# Tuning a minibinder against a Flavobacterium VCBS repeat protein

The target is a VCBS repeat-containing protein from Flavobacterium: MKEGLFTLLLAFSLASCKKEKSTDTIATPPAITAVPTQPISRPVNDYDGDGIADEAEVILVKEGEGNPVEDDTPSEYAIAFNNKKFAQLPIGCCEATIIPEGDLDGDGAAELSVFQSPMNGCVHTMTTYTFRNGKWQKLFRPFLVPTGCDEISKEELEKLVYKENGKVYIMETDVNDEDFKKNPIDVKL

The starting minibinder has 63 residues: MLRVIVEGGPYNAVPRLKVEPISKTRIKVTYKDGTEEVYKVEYGKKVTVELKNGDLILANIVE

Co-folded model of the target and the binder:
Amino acid sequence: MKEGLFTLLLAFSLASCKKEKSTDTIATPPAITAVPTQPISRPVNDYDGDGIADEAEVILVKEGEGNPVEDDTPSEYAIAFNNKKFAQLPIGCCEATIIPEGDLDGDGAAELSVFQSPMNGCVHTMTTYTFRNGKWQKLFRPFLVPTGCDEISKEELEKLVYKENGKVYIMETDVNDEDFKKNPIDVKL
Amino acid sequence: MLRVIVEGGPYNAVPRLKVEPISKTRIKVTYKDGTEEVYKVEYGKKVTVELKNGDLILANIVE
Repeated sequence: MKEGLFTLLLAFSLASCKKEKSTDTIATPPAITAVPTQPISRPVNDYDGDGIADEAEVILVKEGEGNPVEDDTPSEYAIAFNNKKFAQLPIGCCEATIIPEGDLDGDGAAELSVFQSPMNGCVHTMTTYTFRNGKWQKLFRPFLVPTGCDEISKEELEKLVYKENGKVYIMETDVNDEDFKKNPIDVKL
Repeated sequence: MLRVIVEGGPYNAVPRLKVEPISKTRIKVTYKDGTEEVYKVEYGKKVTVELKNGDLILANIVE
């Protein structure tokens, strides 16, 4: 045997999705490897880090009047929370999808992304917020998400902001590419 | 004659946000309060511009 230990083998060959399973005590059925290979996840919407999911919804706080474009009277939206600890988060116009992100910056509290429609057209904006010192603030610069006027599933939206190896990335669209190619960009928190 | 094509942001929703090309590489944005800001762009390409209110637009100067 090359090494006194099998770990060797080990590092080895295991499938990427099984990185969280890395094992194996040999004759021991991996009681540890039979448990989830990662900690019990905090809710991805635990915005204050207390271990309890914090529910949020987009609300209309001012309805536009007349022709909003001609009359400068767009609708205004905010995010409201079931937990009164959280101030409402004004987001302006227009309709939005809330995407809980989990803990991006490593402070134990989850972040929240907002995928928001423009008033006209099909170029949306993604903005990611963190709750700090009793108020919402942007975690990093917003970015545009051209959709080509196609519906984007929530599952696809969940891939636009992610954490990998302790770093936070966005999938930024090359707006000049006719196929809307996306590239990962380290936002460098 | 130069034109600017704008996508996203409140530009399309607020008639008082005026966006004009002032050269092949610059646009002028006039806000509702009369404030003017000039932004760098690239001729013939879509450029992401962050407005003073934090909103994002794509701007594209064409002939």

At the starting site, binder strand residues T48, L56 and L58 cover a largely nonpolar patch formed by target P142, F143, L144 and V175. Binder E7 rests on target V123, while binder K32 forms a salt bridge with target D72.

All structures and changes in binding described here are computed, and none has been checked by experiment. Each step mutates the parent sequence, the best binder so far. Residues numbered above 63 always belong to the target.

## Step 1: G8D and L58I

What happens with aspartate in a loop and isoleucine in strand 6?

Result: The pair is expected to reduce affinity. D8, like the glycine, only grazes the target. I58 keeps L144 and V175 and adds V123, but binder P15 leaves D72. Losing glycine's flexibility may strain the loop.

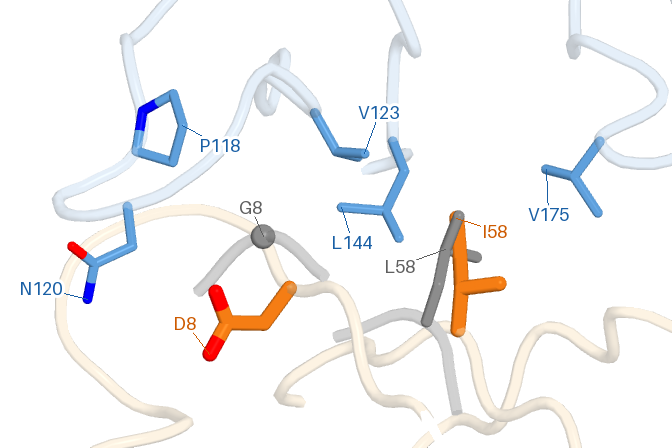
G8D and L58I near target P118, N120, V123, L144 and V175, with old side chains gray, new ones orange and target residues blue. These views use one predicted model apiece and draw its polar contacts as dashes; the text goes by what most predictions agree on, which may be fewer bonds.

## Step 2: E7L and K32Q

Does neutralizing two charged side chains help?

Result: Predicted affinity falls. Q32 cannot keep the salt bridge to D72, L7 makes less contact with V123 than glutamate does, and P15 again leaves D72.

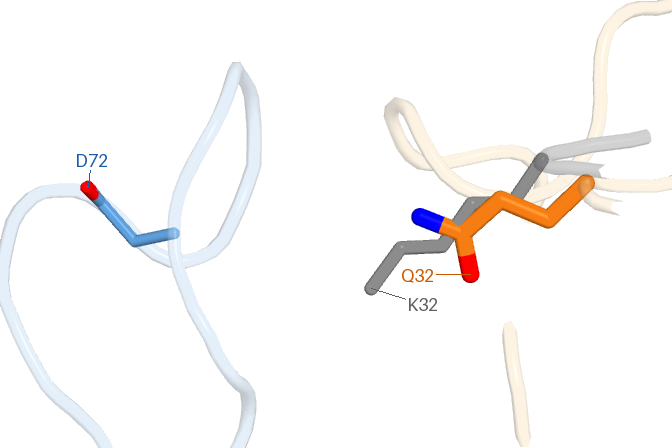
K32Q beside target D72.

## Step 3: K46F and L58I

How does I58 fare alongside an aromatic loop residue?

Result: Lower affinity is expected. Both positions keep their contacts, including the backbone hydrogen bond from 46 to N176. The binder shifts, bringing Y11 onto G92 and C93 and taking P15 off D72, an exchange that does not clearly explain the loss.

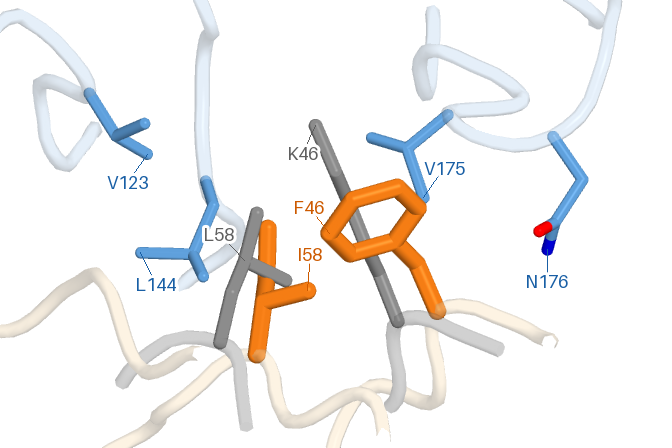
K46F and L58I with target V123, L144, V175 and N176.

## Step 4: K46T and G54Y

What about threonine at 46 and a ring added to strand 6?

Result: This is expected to reduce affinity. T46 preserves lysine's contacts, Y54 spreads over K138, R141 and P142, and Y11 gains G92 and C93. However, K32 no longer lies against D72, nor T48 against L144, which may outweigh the gains.

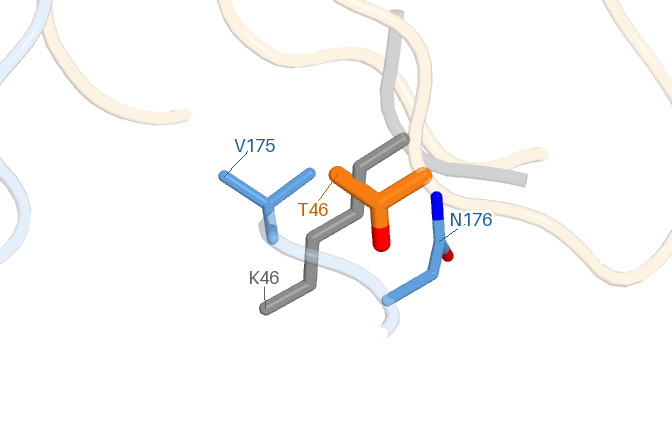
K46T beside target V175 and N176.

## Step 5: K32A and L58Y

What if one side chain shrinks while another becomes aromatic?

Result: The mutations are expected to enhance affinity, and both enter the parent sequence. Y58 retains leucine's L144 and V175 contacts and reaches V123 and P146 as the binder repositions. Broader coverage of this nonpolar patch plausibly offsets losing the D72 salt bridge and T48's contact with L144, though neither mutation is tested alone.

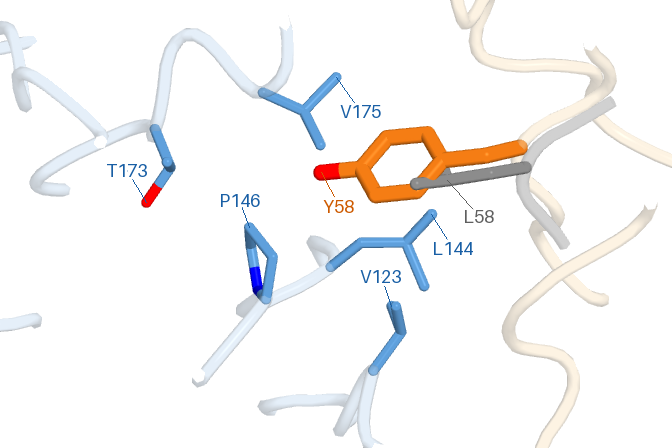
L58Y among target V123, L144, P146, T173 and V175.

## Step 6: P10Y and E50Y

Are two more tyrosines useful?

Result: Affinity is predicted to drop. Unlike the unengaged glutamate, Y50 hydrogen-bonds to R141 and the P142 backbone, while Y10 merely brushes M119. The binder moves, perhaps at a cost: Y11 loses its contact with P74, and Y58 leaves P146.

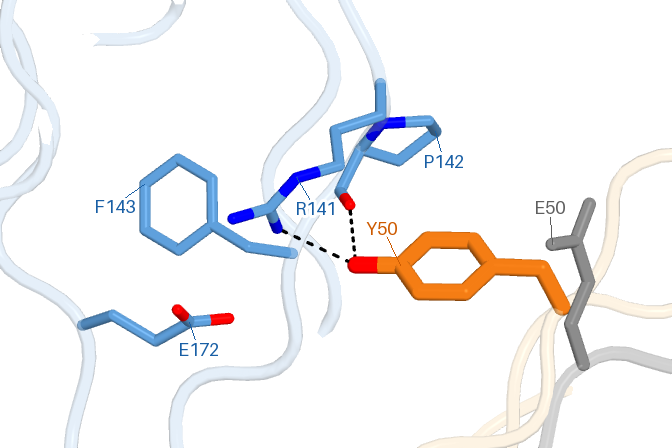
E50Y near target R141, P142, F143 and E172.

## Step 7: E50H and L56M

How do histidine and methionine suit strands 5 and 6?

Result: They are expected to reduce affinity. H50 gains R141, and M56 keeps F143 and L144, but the binder settles differently and Y11 leaves P74.

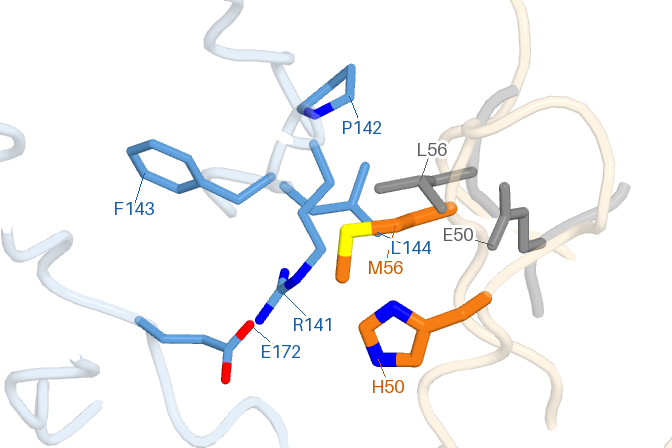
E50H and L56M with target R141, P142, F143 and L144.

## Step 8: P10T and E50W

What follows from threonine at 10 and tryptophan at 50?

Result: Weaker binding is predicted. T10 reaches Q116, and W50 lies against R141 and P142, while Y11 loses P74 and Y58 loses P146. Every replacement at 50 gains R141 as Y11 loses P74, suggesting that these contacts compete.

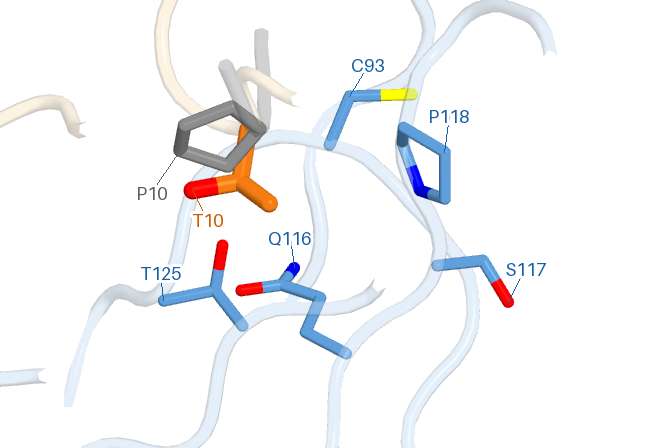
P10T near target C93, Q116 and T125.

## Step 9: K46R and L56F

Is there room for larger side chains of similar character?

Result: A large reduction in affinity is expected. R46 keeps lysine's contacts, but F56 trades F143 for R141 and P142, and Y11 leaves P74 as the binder shifts. The ring may fit leucine's place poorly.

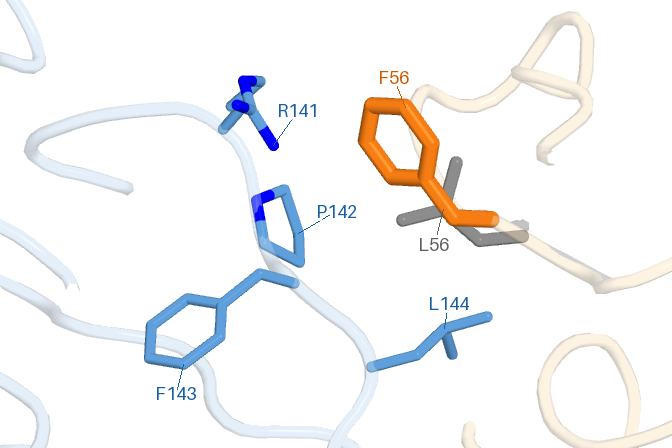
L56F against target R141, P142, F143 and L144.

## Step 10: P10T and Y11W

What if T10 comes with a larger aromatic neighbor?

Result: This combination is expected to enhance affinity and is carried forward. W11 moves from tyrosine's P74 and C93 contacts onto P90, I91 and G92, where glycine probably leaves room for a flat ring. T10 meets Q116 and T125 and hydrogen-bonds to C93, backbone to backbone. Replacing proline frees a backbone NH, which may help, although step 8 lacks this bond. Binder A13 also gains M119, and R16 gains P74.

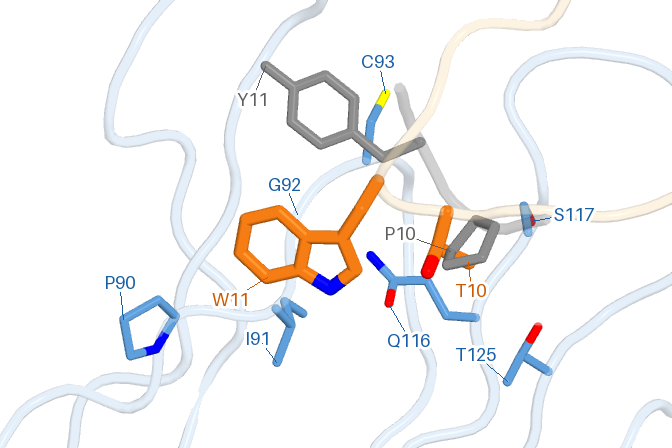
P10T and Y11W with target P90, I91, G92, C93, Q116 and T125.

## Step 11: A32N and I57A

How does a polar residue at 32 combine with a trimmed strand 6?

Result: Predicted affinity declines, even though N32 adds a hydrogen bond to D72. Position 57 hardly meets L144 in either form, so isoleucine may instead support the binder's own fold.

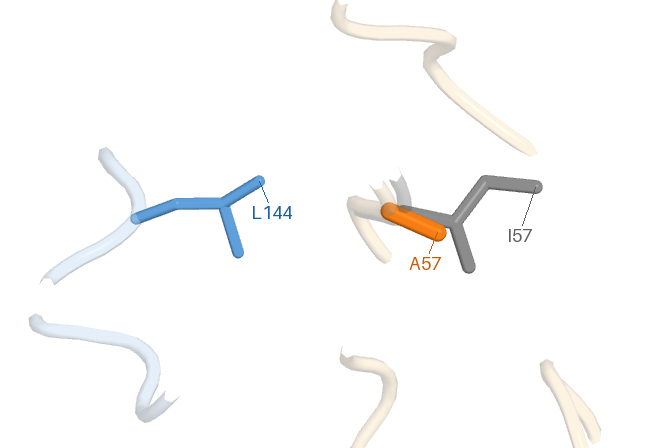
I57A near target L144.

## Step 12: E7V and A13L

Do more hydrophobic residues suit strand 1 and the following loop?

Result: The pair is expected to reduce affinity sharply. V7 loses V123, and L13 loses M119. The binder shifts, restoring T48 to L144 but separating T10 from C93 and Q116, and W11 from G92. The loop's fit appears disrupted.

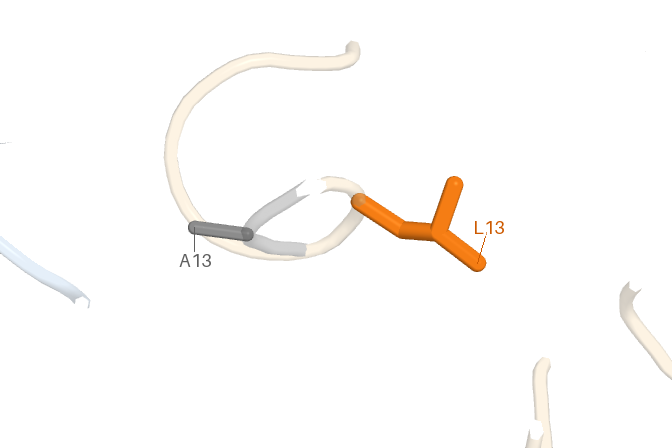
A13L with the old binder laid onto the new pose, and no target residue near enough to draw.

## Step 13: K46E and Y58F

What do a charge reversal and removal of a hydroxyl do?

Result: Much lower affinity is predicted, but the variant cannot be placed reliably on the target. The fate of the parent's contacts at 46 and 58 is therefore unknown, and neither mutation can be singled out.

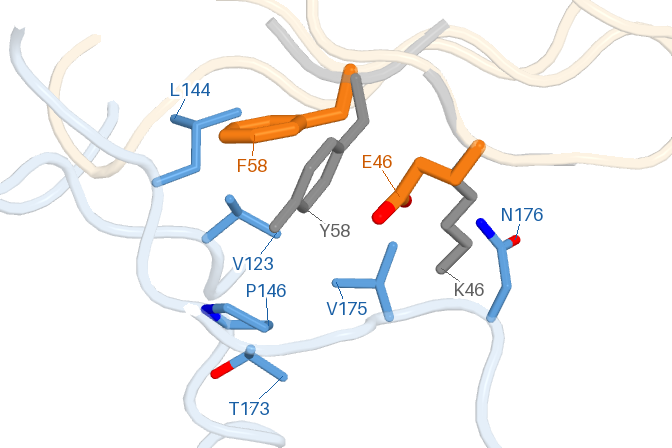
K46E and Y58F laid onto the earlier pose, near target V123, L144, P146, V175 and N176.

## Step 14: W11V and K46N

Can two smaller loop residues serve?

Result: They are expected to reduce affinity. N46 maintains V175 and N176, whereas V11 gives up P90, I91 and G92 and only skims C93. The missing ring is the likelier cause.

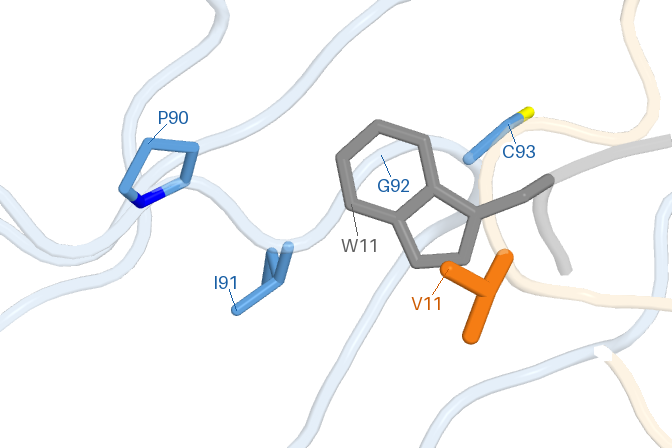
W11V beside target P90, I91, G92 and C93.

## Step 15: T10V and P15L

What happens with two aliphatic replacements in the same loop?

Result: Enhanced affinity is expected, and both join the parent sequence. V10 keeps the C93 backbone bond and Q116, and rests against C93 instead of T125. L15 loses proline's contact with V69. Binder A13 gains P74, and V14 gains P74 and E76, as R16 leaves D72 and P74. Removing proline may let the loop settle more snugly.

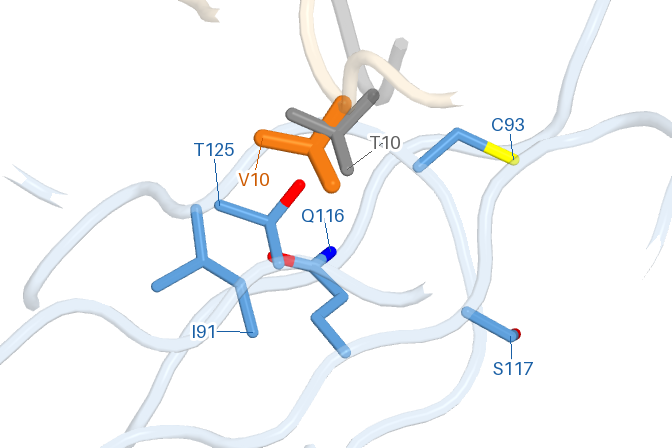
T10V among target I91, C93, Q116 and T125.

## Step 16: T48E and N53H

How much do two positions at the interface's edge matter?

Result: Predicted affinity falls steeply. Faint contacts from T48 to L144 and N53 to K138 disappear, the binder moves, and V14 leaves P74. A charge near nonpolar L144 may be unfavorable, but the contacts hardly explain so large a loss.

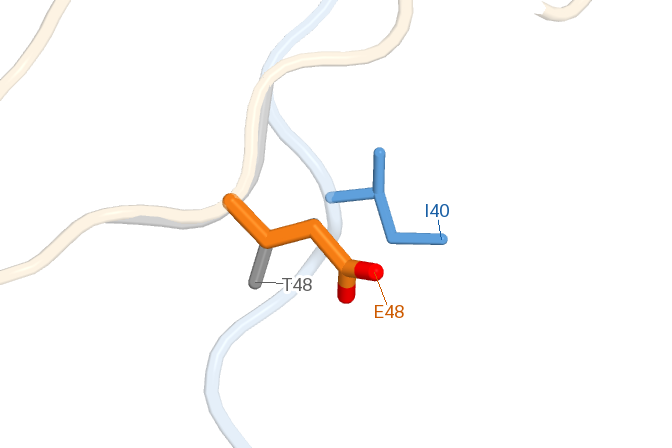
T48E with target I40, the old binder laid onto the new pose.

## Step 17: V10K and Y58W

What about lysine in the loop and a larger ring in strand 6?

Result: These are expected to reduce affinity greatly. K10 hydrogen-bonds to Q116 and the I91 backbone but forfeits the C93 bond. W58 adds P146, which Y58 no longer reaches in this parent. A13 loses P74 and M119, and V14 loses P74, suggesting that the additions cannot repay a loosened loop.

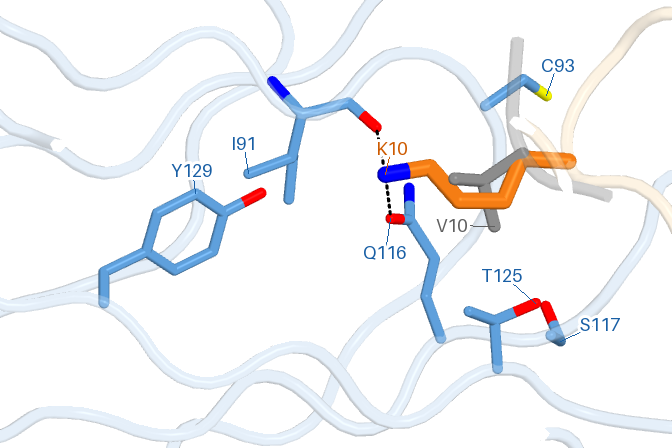
V10K near target I91, C93, Q116, T125 and Y129.

## What this target wants

The best design carries P10V, Y11W, P15L, K32A and L58Y, and is predicted to bind far better than the start: MLRVIVEGGVWNAVLRLKVEPISKTRIKVTYADGTEEVYKVEYGKKVTVELKNGDLIYANIVE

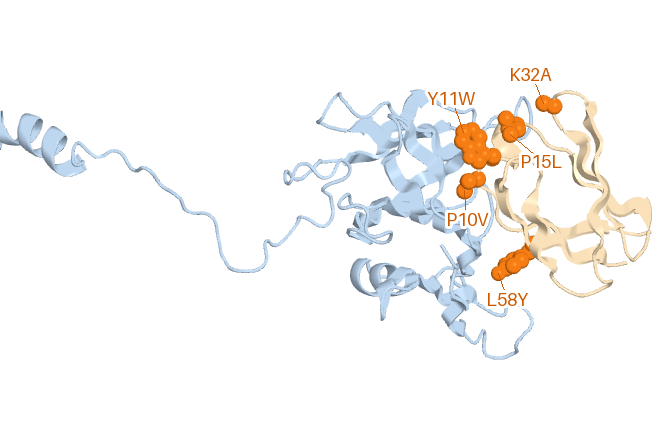
The final complex, with the target pale blue, the binder pale orange and side chains that differ from the start as orange spheres.

The predictions favor two anchoring regions. One is the binder loop, with compact V10 bonded through its backbone to target C93, a broad ring at 11 over P90 to G92, and small nonpolar A13 and V14 against P74. The other is strand 6, with leucine at 56 on P142 to L144 and tyrosine at 58 spanning V123, L144 and V175. Binder E7 and K46 are best retained, although the bond from 46 to N176 survives several side chains. The D72 salt bridge appears dispensable.

The predictions discourage rings at 50 and 56, long or bulky residues at 10 and 13, a small residue at 11, and glutamate at 46 or 48. Because the mutations come in pairs, these preferences remain inferences. Judge each new contact together with what it displaces elsewhere.